A nanobody against a DUF4280 domain-containing protein from Negativicutes

The starting design was a 126-residue nanobody, which sat with its CDR2 and CDR3 loops against a DUF4280 domain-containing protein from Negativicutes. All the structures here were modelled, so every effect on binding should be read as a prediction, not a measurement.

Target sequence: MSKEYMTAMAMIKCSGATAPVPIPIQCPISHGVISCKTHLPLLNANDHIPLTNIMAFGTCKLIPPTPAGPAPCVPAIIMAWKSCDMHYFVGGAPALTKDSFLTCTFGGTIKFQ

Starting nanobody: EVQLQASGGGLVQAGGSLRLSCAASGRTSRIVAMAWFRQAPGKEREFVTAIGRNPDQTSYTDSVKGRFTISRDNAKNTVYLEMNSLKPEDTAVYYCATVLAGRGVHVDDPSSFEYWGQGTQVTVSS

The predicted pose of the binder on its target:
């Protein structure tokens, strides 16, 4: 059974976000592999860079609140994606699947919807 | 064109260690993955391990996890395979292989790899 590989613009959500609104993951520079289904670039385990791949999820319930309200999301991701397909490399790194996830240093988990 | 030179094989007692090297030369800047395969007499070439561009993006066949470690030195365009706790069933010719940028790579499938080294013999005596 072939796995479904994740592409740019796939929707992601963070468990720490105050609102349950998913955002699209970005891949501004393709790794050279395009999905036949979506015609969008495939992602790999390195696509975890704040403000390049992972945009802010609005406000965060895991960062201490400010006097003005809940803290803005500051994606603090230092580890590569987990649960990737270790048998299929895209751009020299394992491809992401539906089961792939990131953890934010503030304790949030980022997953595909 | 990429040329691969595998070295470091030899005869070792069970439980011993060896370090294999695979030096790449030629148009190495486009290399996206390097892998080790092995072939025992009368068997098909089988996947051992692969490494991507990032040193922590590695894959291992189950039978070598915890015993073998792949690493790379990008300045030397060389990949290393540290083999520890060697067993007689690890006896094989070990081949390194690589593929250049431009497509996805099934790292456990020999047909995905474009360039191959000549191989180095590893023999593990009981």

Residues are numbered sequentially along each chain, without an antibody numbering scheme. CDR3 ran alongside a target strand and the loop leading into it. The binder's Val105 and Val107 made backbone hydrogen bonds with the target's Phe89 and His87, respectively. Val107 also packed on both of those residues, while the binder's His106 lay against the target's Tyr88. In CDR2, Arg53 paired its backbone with the target's Gly92, Asn54 and Gln57 hydrogen-bonded to the target's Asn46, and Gln57 rested on the target's Ala93 and Pro94. The binder's Ser59 packed on the target's Met86 and bonded to its backbone.

Each round made one or more substitutions in the current lead, meaning the best design up to that point, and was judged against it.

Round 1. When introduced into the starting binder, Val32 to Thr in CDR1 was predicted to improve binding. Valine had only grazed the target's Gly91 and Gly92, whereas threonine packed on Gly91. The two side chains are nearly the same shape, but threonine has a hydroxyl in place of a methyl, which may suit a glycine turn whose polar backbone is exposed. This variant became the current lead.

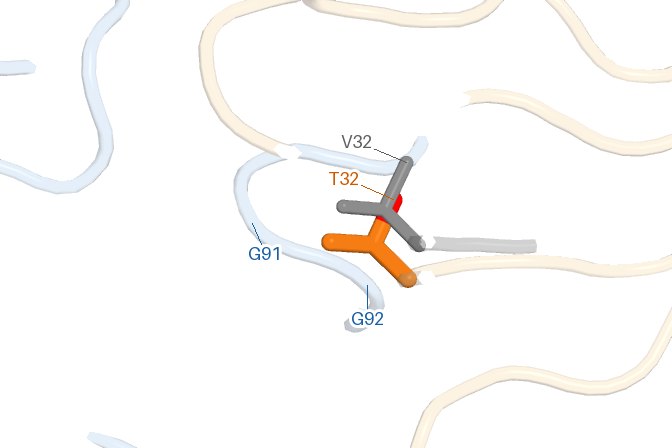
Val32 to Thr beside the target's Gly91 and Gly92, with the old side chain in gray, the new one in orange and target residues in blue. Only one of the repeated predictions is pictured each time, with dashes for its possible hydrogen bonds; the text follows the consensus of the predictions, so the two can differ.

Round 2. Computed binding after Val107 to Ser in CDR3 was much weaker, and the binder could no longer be placed reliably on the target. Valine had combined a backbone hydrogen bond to the target's His87 with packing on His87 and Phe89. A small polar serine probably could not replace that nonpolar cover for the two rings. The lead kept its valine.

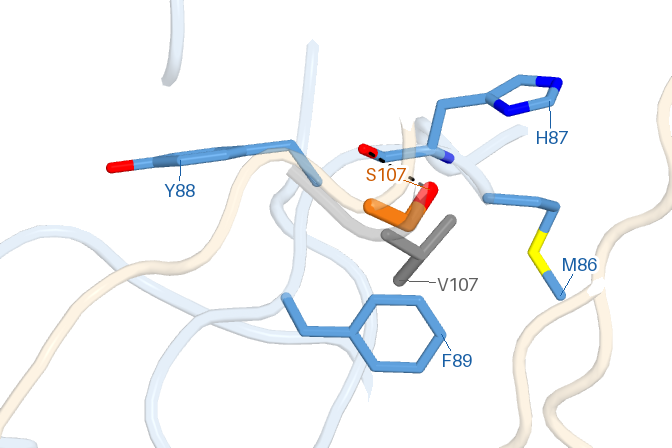
Val107 to Ser, with the target's Met86, His87, Tyr88 and Phe89.

Round 3. The model indicated that Asn54 to Lys in CDR2, together with His106 to Arg in CDR3, strengthened the interface. At position 54, a hydrogen bond to the target's Asn46 gave way to packing on the same residue. Arg106 kept histidine's contact with the target's Tyr88 and added a hydrogen bond to Tyr5 and a salt bridge with Asp85. A long, positively charged side chain seems well matched to an aromatic surface with an acid beyond it, although the two substitutions were not tested apart. Both were carried forward.

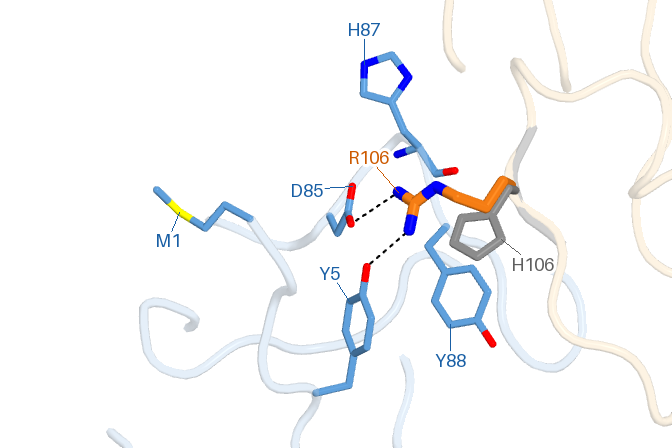
His106 to Arg, with the target's Met1, Tyr5, Asp85, His87 and Tyr88.

Round 4. Predicted affinity for the variant carrying Ile51 to Val in CDR2 and Arg106 to Thr in CDR3 fell sharply. The binder adopted a different pose, with Val51 brushing the target's Ile78 and Thr106 brushing its Ile49. Ile51 had made only glancing contact with the target's Phe89, whereas Arg106 had engaged Tyr5, Asp85 and Tyr88. That makes the short, uncharged threonine the likelier cause, though the shortening at 51 may have contributed. Neither substitution was kept.

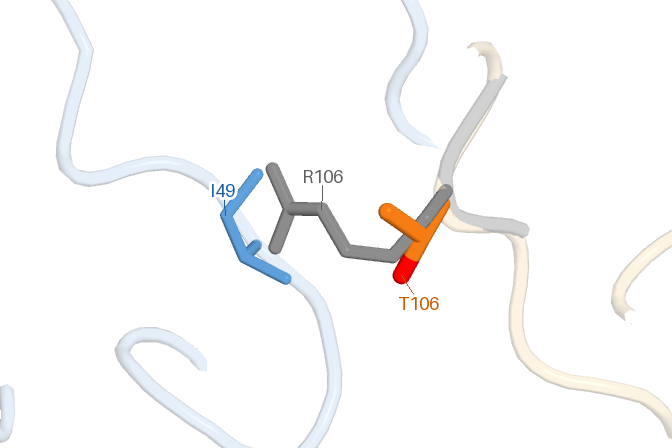
Arg106 to Thr near the target's Ile49, with the old binder laid onto the new pose.

Round 5. Introducing Val107 to Gln was expected to impair binding severely. The model found no dependable arrangement to replace the one in which valine had lain on the target's His87 and Phe89. Glutamine is larger than valine and serine is smaller, so their shared polarity looked like part of the problem. The lead was unchanged.

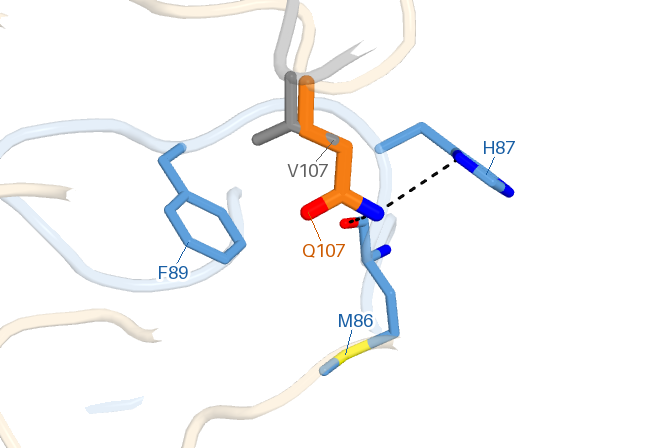
Val107 to Gln, with the target's Met86, His87 and Phe89.

Round 6. Modelled binding after Val107 to Ala was weaker, though the drop was smaller than with serine or glutamine. Alanine preserved the backbone bond to the target's His87 and still packed on His87 and Phe89. The binder's Ala50 even gained contact with Phe89, and its Ser59 a hydrogen bond to His87. The contacts alone did not explain the loss, but a single methyl presumably fills this space less well than a branched side chain. Valine stayed.

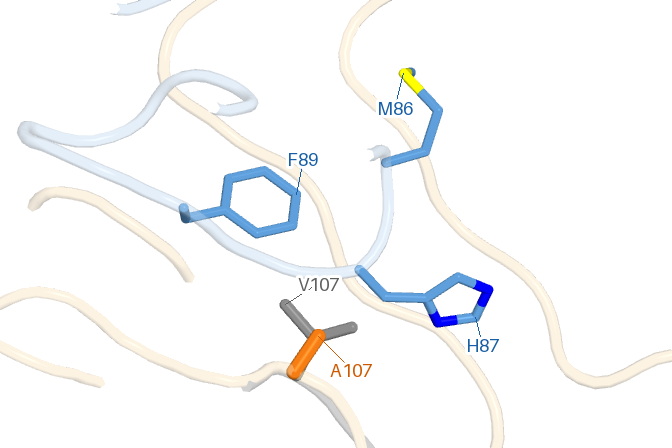
Val107 to Ala, with the target's Met86, His87 and Phe89.

Round 7. According to the model, Thr32 to Ala in CDR1 with Gly52 to Ser in CDR2 greatly weakened the interface, leaving no trustworthy pose. Thr32 had packed on the target's Gly91, and Gly52 had sat just within reach of its Phe89 and Gly92. Trimming the first could have removed useful packing, and adding a side chain to the second could have crowded the target. The round could not distinguish these possibilities, and both substitutions were dropped.

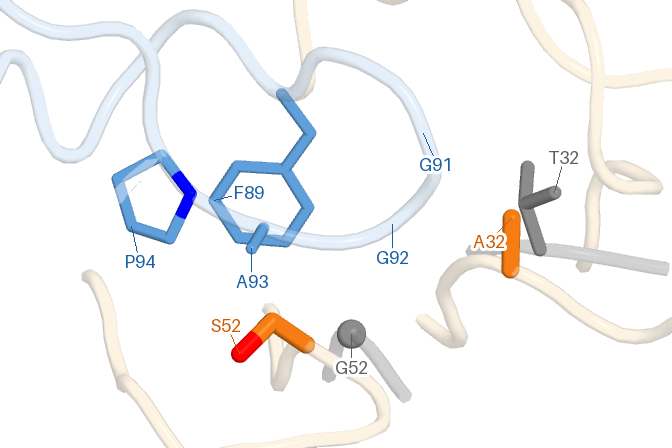
Gly52 to Ser and Thr32 to Ala, with the target's Phe89, Gly91, Gly92, Ala93 and Pro94.

Round 8. Predicted affinity went up for the variant with Gly104 to Ala and Asp108 to Glu, both in CDR3. Glycine had only skirted the target's Val33, Tyr88 and Phe89, but alanine packed on Val33 and Tyr88. Aspartate had scarcely reached the target's His87, while the longer glutamate packed on it and formed a hydrogen bond. The binder's Thr32 also gained packing on the target's Gly92, and its Ser59 a bond to His87. Each substitution added one carbon and appeared to close a small gap, so the credit belonged to the pair. This became the current lead.

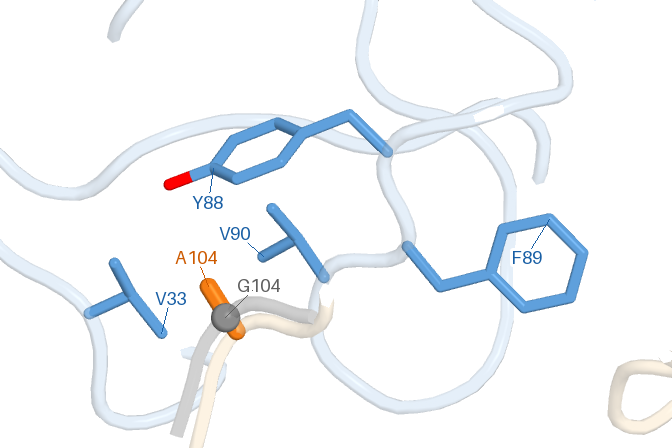
Gly104 to Ala, with the target's Val33, Tyr88, Phe89 and Val90.

Round 9. When introduced into this lead, Arg53 to Asn in CDR2 had essentially no predicted effect on binding. Like arginine, asparagine hydrogen-bonded to the backbone of the target's Gly91, paired its own backbone with Gly92 and packed on that residue. Neither arginine's length nor its charge seemed necessary for holding the turn. With nothing gained, Arg53 remained.

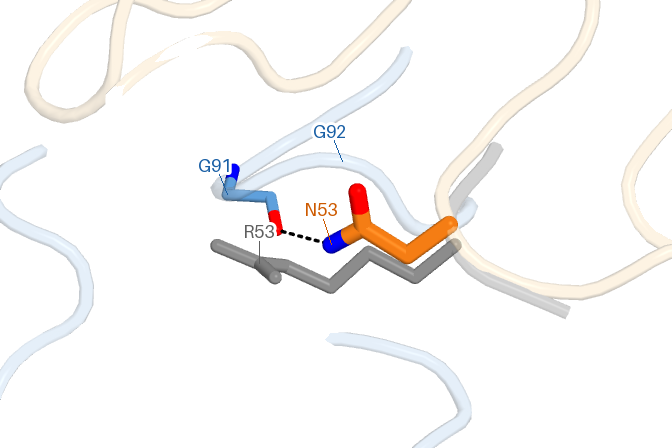
Arg53 to Asn beside the target's Gly91 and Gly92.

Round 10. Binding after Gly102 to Ser and Val107 to Tyr, both in CDR3, was computed to be far weaker. The binder moved to another pose. Position 102 went from skimming the target's His31, Gly32 and Val33 to skimming its Val74, and Tyr107 packed on the target's Ile77 and Ile78 instead of His87 and Phe89. Tyrosine may have been too bulky for valine's place, but the serine could not be excluded as a cause. The lead stood.

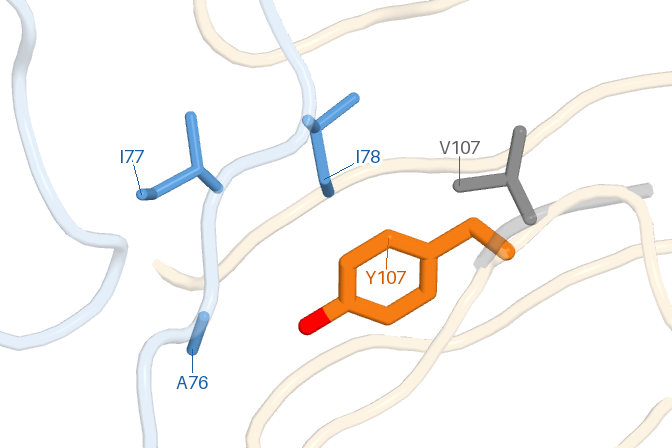
Val107 to Tyr near the target's Ala76, Ile77 and Ile78, with the old binder laid onto the new pose.

Round 11. In the model, Arg53 to Asn with Ser59 to His, both in CDR2, left the interface about as strong as before. Asn53 again reproduced arginine's contacts with the target's Gly91 and Gly92. His59 gave up serine's bond to the backbone of the target's Met86, kept a bond to His87 and packed on both. The binder's Val105 gained packing on the target's Phe89 while its Ala33 lost it, and the salt bridge from Arg106 to the target's Asp85 disappeared. Gains and losses apparently cancelled, and the pair was not adopted.

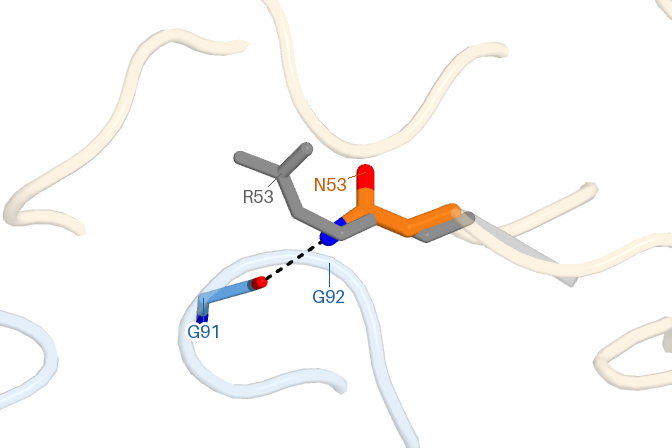
Arg53 to Asn, with the target's Gly91 and Gly92.

Round 12. Predicted affinity for the variant combining Arg53 to Lys in CDR2 and Val105 to Trp in CDR3 dropped steeply, and no convincing pose emerged. Arg53 had held the target's glycine turn, and Val105 had paired its backbone with the target's Phe89. Since position 53 had tolerated asparagine, suspicion fell mainly on the tryptophan, whose bulk could keep the two backbones apart. Lysine was not tested alone, however, and neither change was retained.

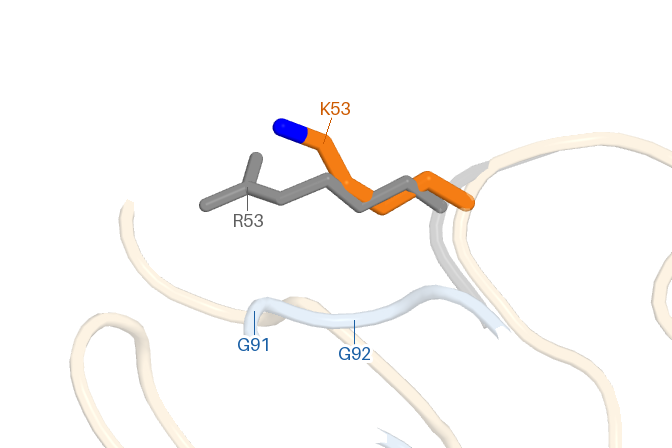
Arg53 to Lys, with the target's Gly91 and Gly92.

Round 13. Introduced on its own, Phe113 to Trp in CDR3 was predicted to improve binding. Neither side chain made steady contact with the target. Elsewhere, the binder's Arg103 gained a backbone hydrogen bond with the target's Gly91 and its Val105 packed on Phe89, while Thr32 lost its packing on the target's Gly92 and Ser59 its bond to His87. The effect was presumably indirect, perhaps because the larger ring supported the shape of CDR3. The variant took over as the current lead.

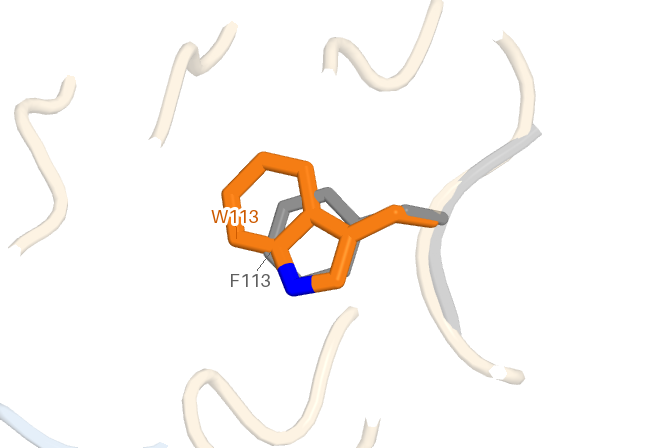
Phe113 to Trp, with no target residue close enough to be drawn.

Round 14. Expected binding after Thr32 to His in CDR1 and Val107 to Ser in CDR3 was much weaker. Threonine had rested on the target's Gly91 and valine on its His87 and Phe89, but the variant could not be positioned with any confidence. Serine at 107 had done the same by itself in round 2, so little could be learned about histidine at 32. Both were discarded.

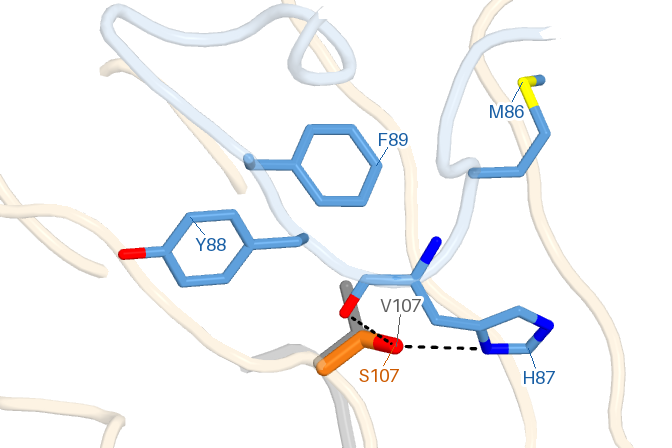
Val107 to Ser, with the target's Met86, His87, Tyr88 and Phe89.

Round 15. The model suggested that Gln57 to Tyr in CDR2 left the strength of the interface roughly intact. Tyrosine preserved the hydrogen bond to the target's Asn46 and the packing on Ala93 and Pro94, and also packed on Ala45 and Asn46. The binder's Lys54 switched from packing on Asn46 to hydrogen bonding with it, and Ser59 regained its bond to the target's His87, but Arg103 lost its backbone bond with Gly91. There was evidently room for a ring here, though no net benefit, and Gln57 stayed.

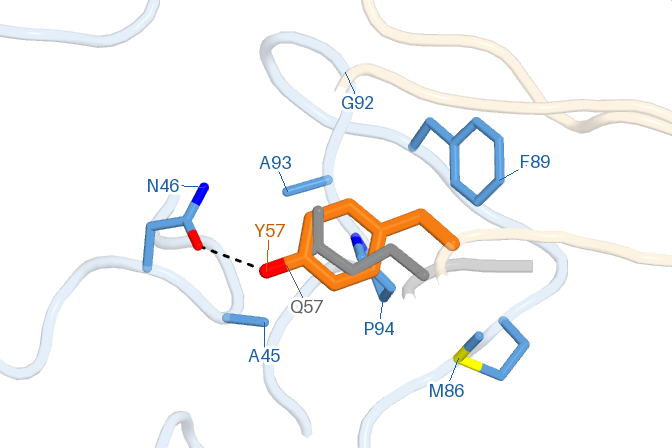
Gln57 to Tyr, with the target's Ala45, Asn46, Met86, Phe89, Gly92, Ala93 and Pro94.

Round 16. Predicted affinity for the Thr32 to Ile variant went down. Isoleucine packed on the target's Gly92 as well as Gly91, and the binder's Ser59 bonded to His87. However, CDR3 lost the backbone bond from Arg103 to the target's Gly91 and the packing of Val105 on Phe89. The larger side chain may have nudged the turn away from CDR3. With valine also having trailed threonine, this position seemed to prefer a compact polar residue to a purely hydrophobic one. Thr32 was kept.

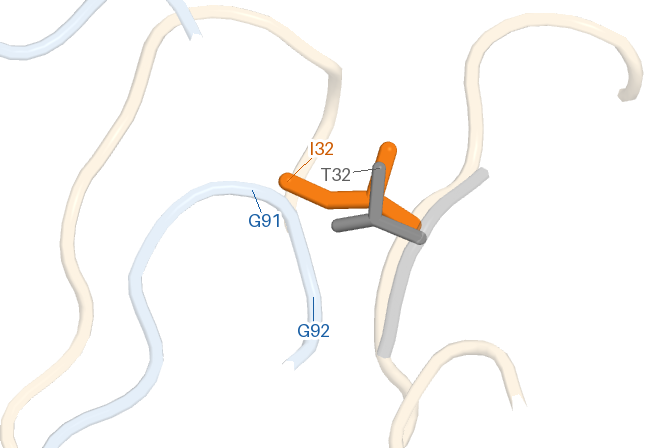
Thr32 to Ile beside the target's Gly91 and Gly92.

Round 17. When introduced together, Gly52 to Thr and Asp56 to Ser in CDR2 were predicted to impair binding badly. Thr52 packed on the target's Phe89, which glycine had only approached, and Ser56 lost aspartate's faint contact with Met86. The binder's Arg53 lost its hydrogen bonds to the target's Gly91 and Gly92, and Thr32 slid from Gly91 to Gly92. New contacts from the binder's Ala50 to Phe89, and from the Lys54 backbone to Asn46, did not compensate. A side chain at 52 may have wedged CDR2 off the turn, although Ser56 confounded that reading. The lead was unchanged.

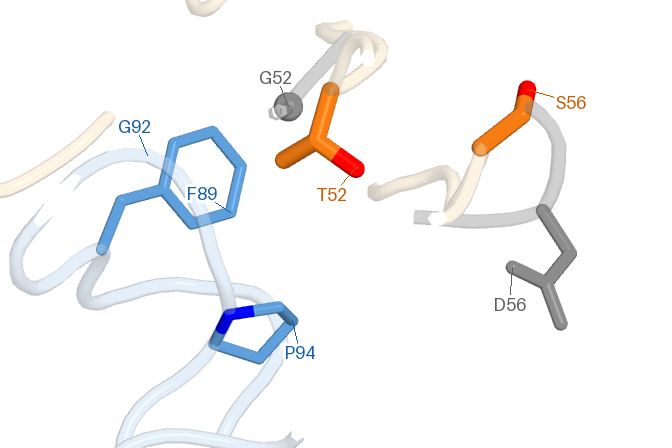
Gly52 to Thr and Asp56 to Ser, with the target's Phe89, Gly92 and Pro94.

Round 18. Computed binding after Gly52 to His was far weaker. Histidine also packed on the target's Phe89, the binder's Ala33 lost its contact with that ring, and Arg53 again lost its bonds to Gly91 and Gly92. This time position 52 alone was responsible. Together with the serine and threonine variants, the result suggested that glycine's lack of a side chain lets the neighbouring backbone reach the target. Glycine remained.

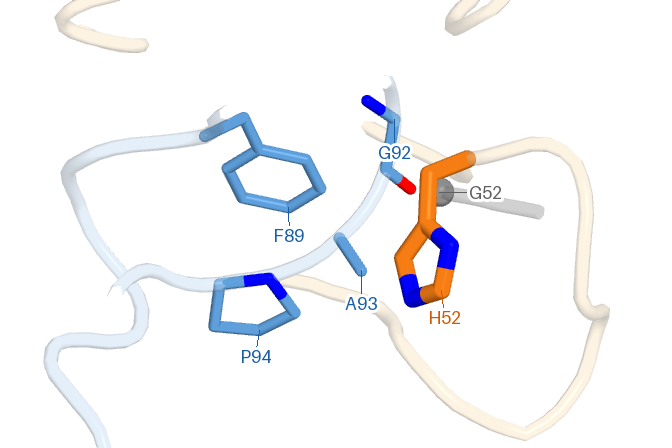
Gly52 to His, with the target's Phe89, Gly92, Ala93 and Pro94.

Round 19. The model indicated that Thr32 to Val in CDR1 with Glu108 to Gly in CDR3 weakened the interface considerably. In a different pose, the binder's Val32 packed on the target's Ala76 and Phe106 and made a backbone hydrogen bond to the target's Thr105. Gly108 had no steady contact where glutamate had held the target's His87. Valine at 32 had been compatible with the original pose in the starting design, so the glycine, which also makes a loop more flexible, was the likelier cause of the move. Neither substitution was kept.

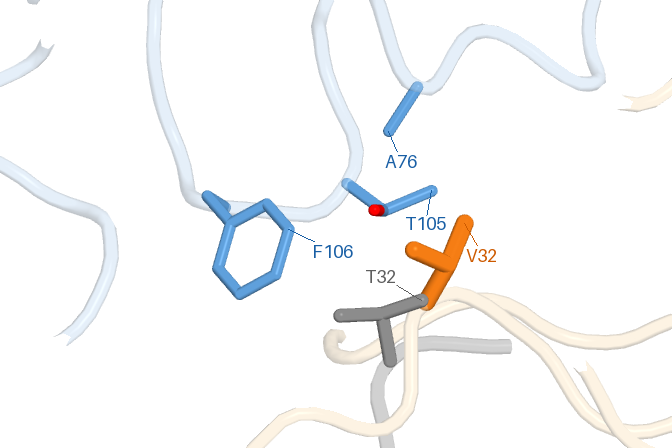
Thr32 to Val near the target's Ala76, Thr105 and Phe106, with the old binder laid onto the new pose.

The best design overall was the lead from round 13, carrying Val32 to Thr, Asn54 to Lys, Gly104 to Ala, His106 to Arg, Asp108 to Glu and Phe113 to Trp. Its interface was modelled with confidence, and its predicted binding was far better than that of the starting design.

Final nanobody: EVQLQASGGGLVQAGGSLRLSCAASGRTSRITAMAWFRQAPGKEREFVTAIGRKPDQTSYTDSVKGRFTISRDNAKNTVYLEMNSLKPEDTAVYYCATVLAGRAVRVEDPSSWEYWGQGTQVTVSS

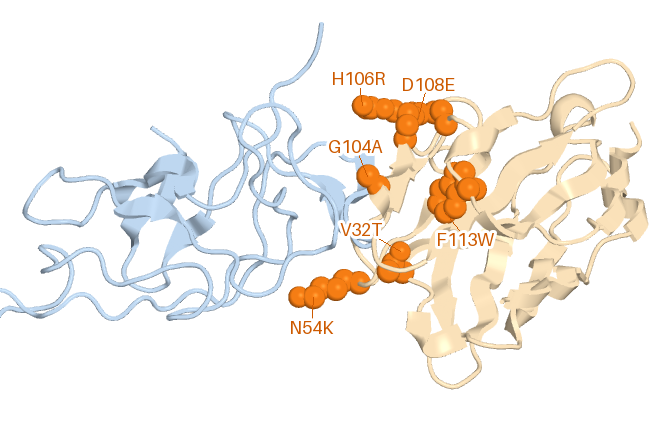
The whole final complex, with the target in pale blue, the binder in pale orange and the side chains that differ from the start as orange spheres.

For this target, the predictions favor a binder that lays its backbone along the stretch from His87 to Gly92, through positions 103, 105 and 107 in CDR3 and position 53 in CDR2. They favor valine at 107 against the target's His87 and Phe89, and support keeping valine at 105 on Phe89. The best design also had alanine at 104 against the target's Val33, Tyr88 and Val90, arginine at 106 reaching Tyr5, Asp85 and Tyr88, glutamate at 108 on His87, and lysine at 54 on Asn46, though the alanine, arginine, glutamate and lysine each arrived as half of a pair. Beside the target's glycine turn, the models prefer threonine at 32 and glycine at 52, and away from the contact surface they prefer tryptophan at 113. Positions 53, 57 and 59 have some latitude for other side chains that can hydrogen-bond.

The predictions argue against a polar or smaller residue at 107, a side chain at 52 and a larger hydrophobe at 32. Less directly, they warn against big aromatics at 105 or 107 and against shortening 106 or 108. Above all, they disfavor added packing that costs the binder its hydrogen bonds to the target's backbone.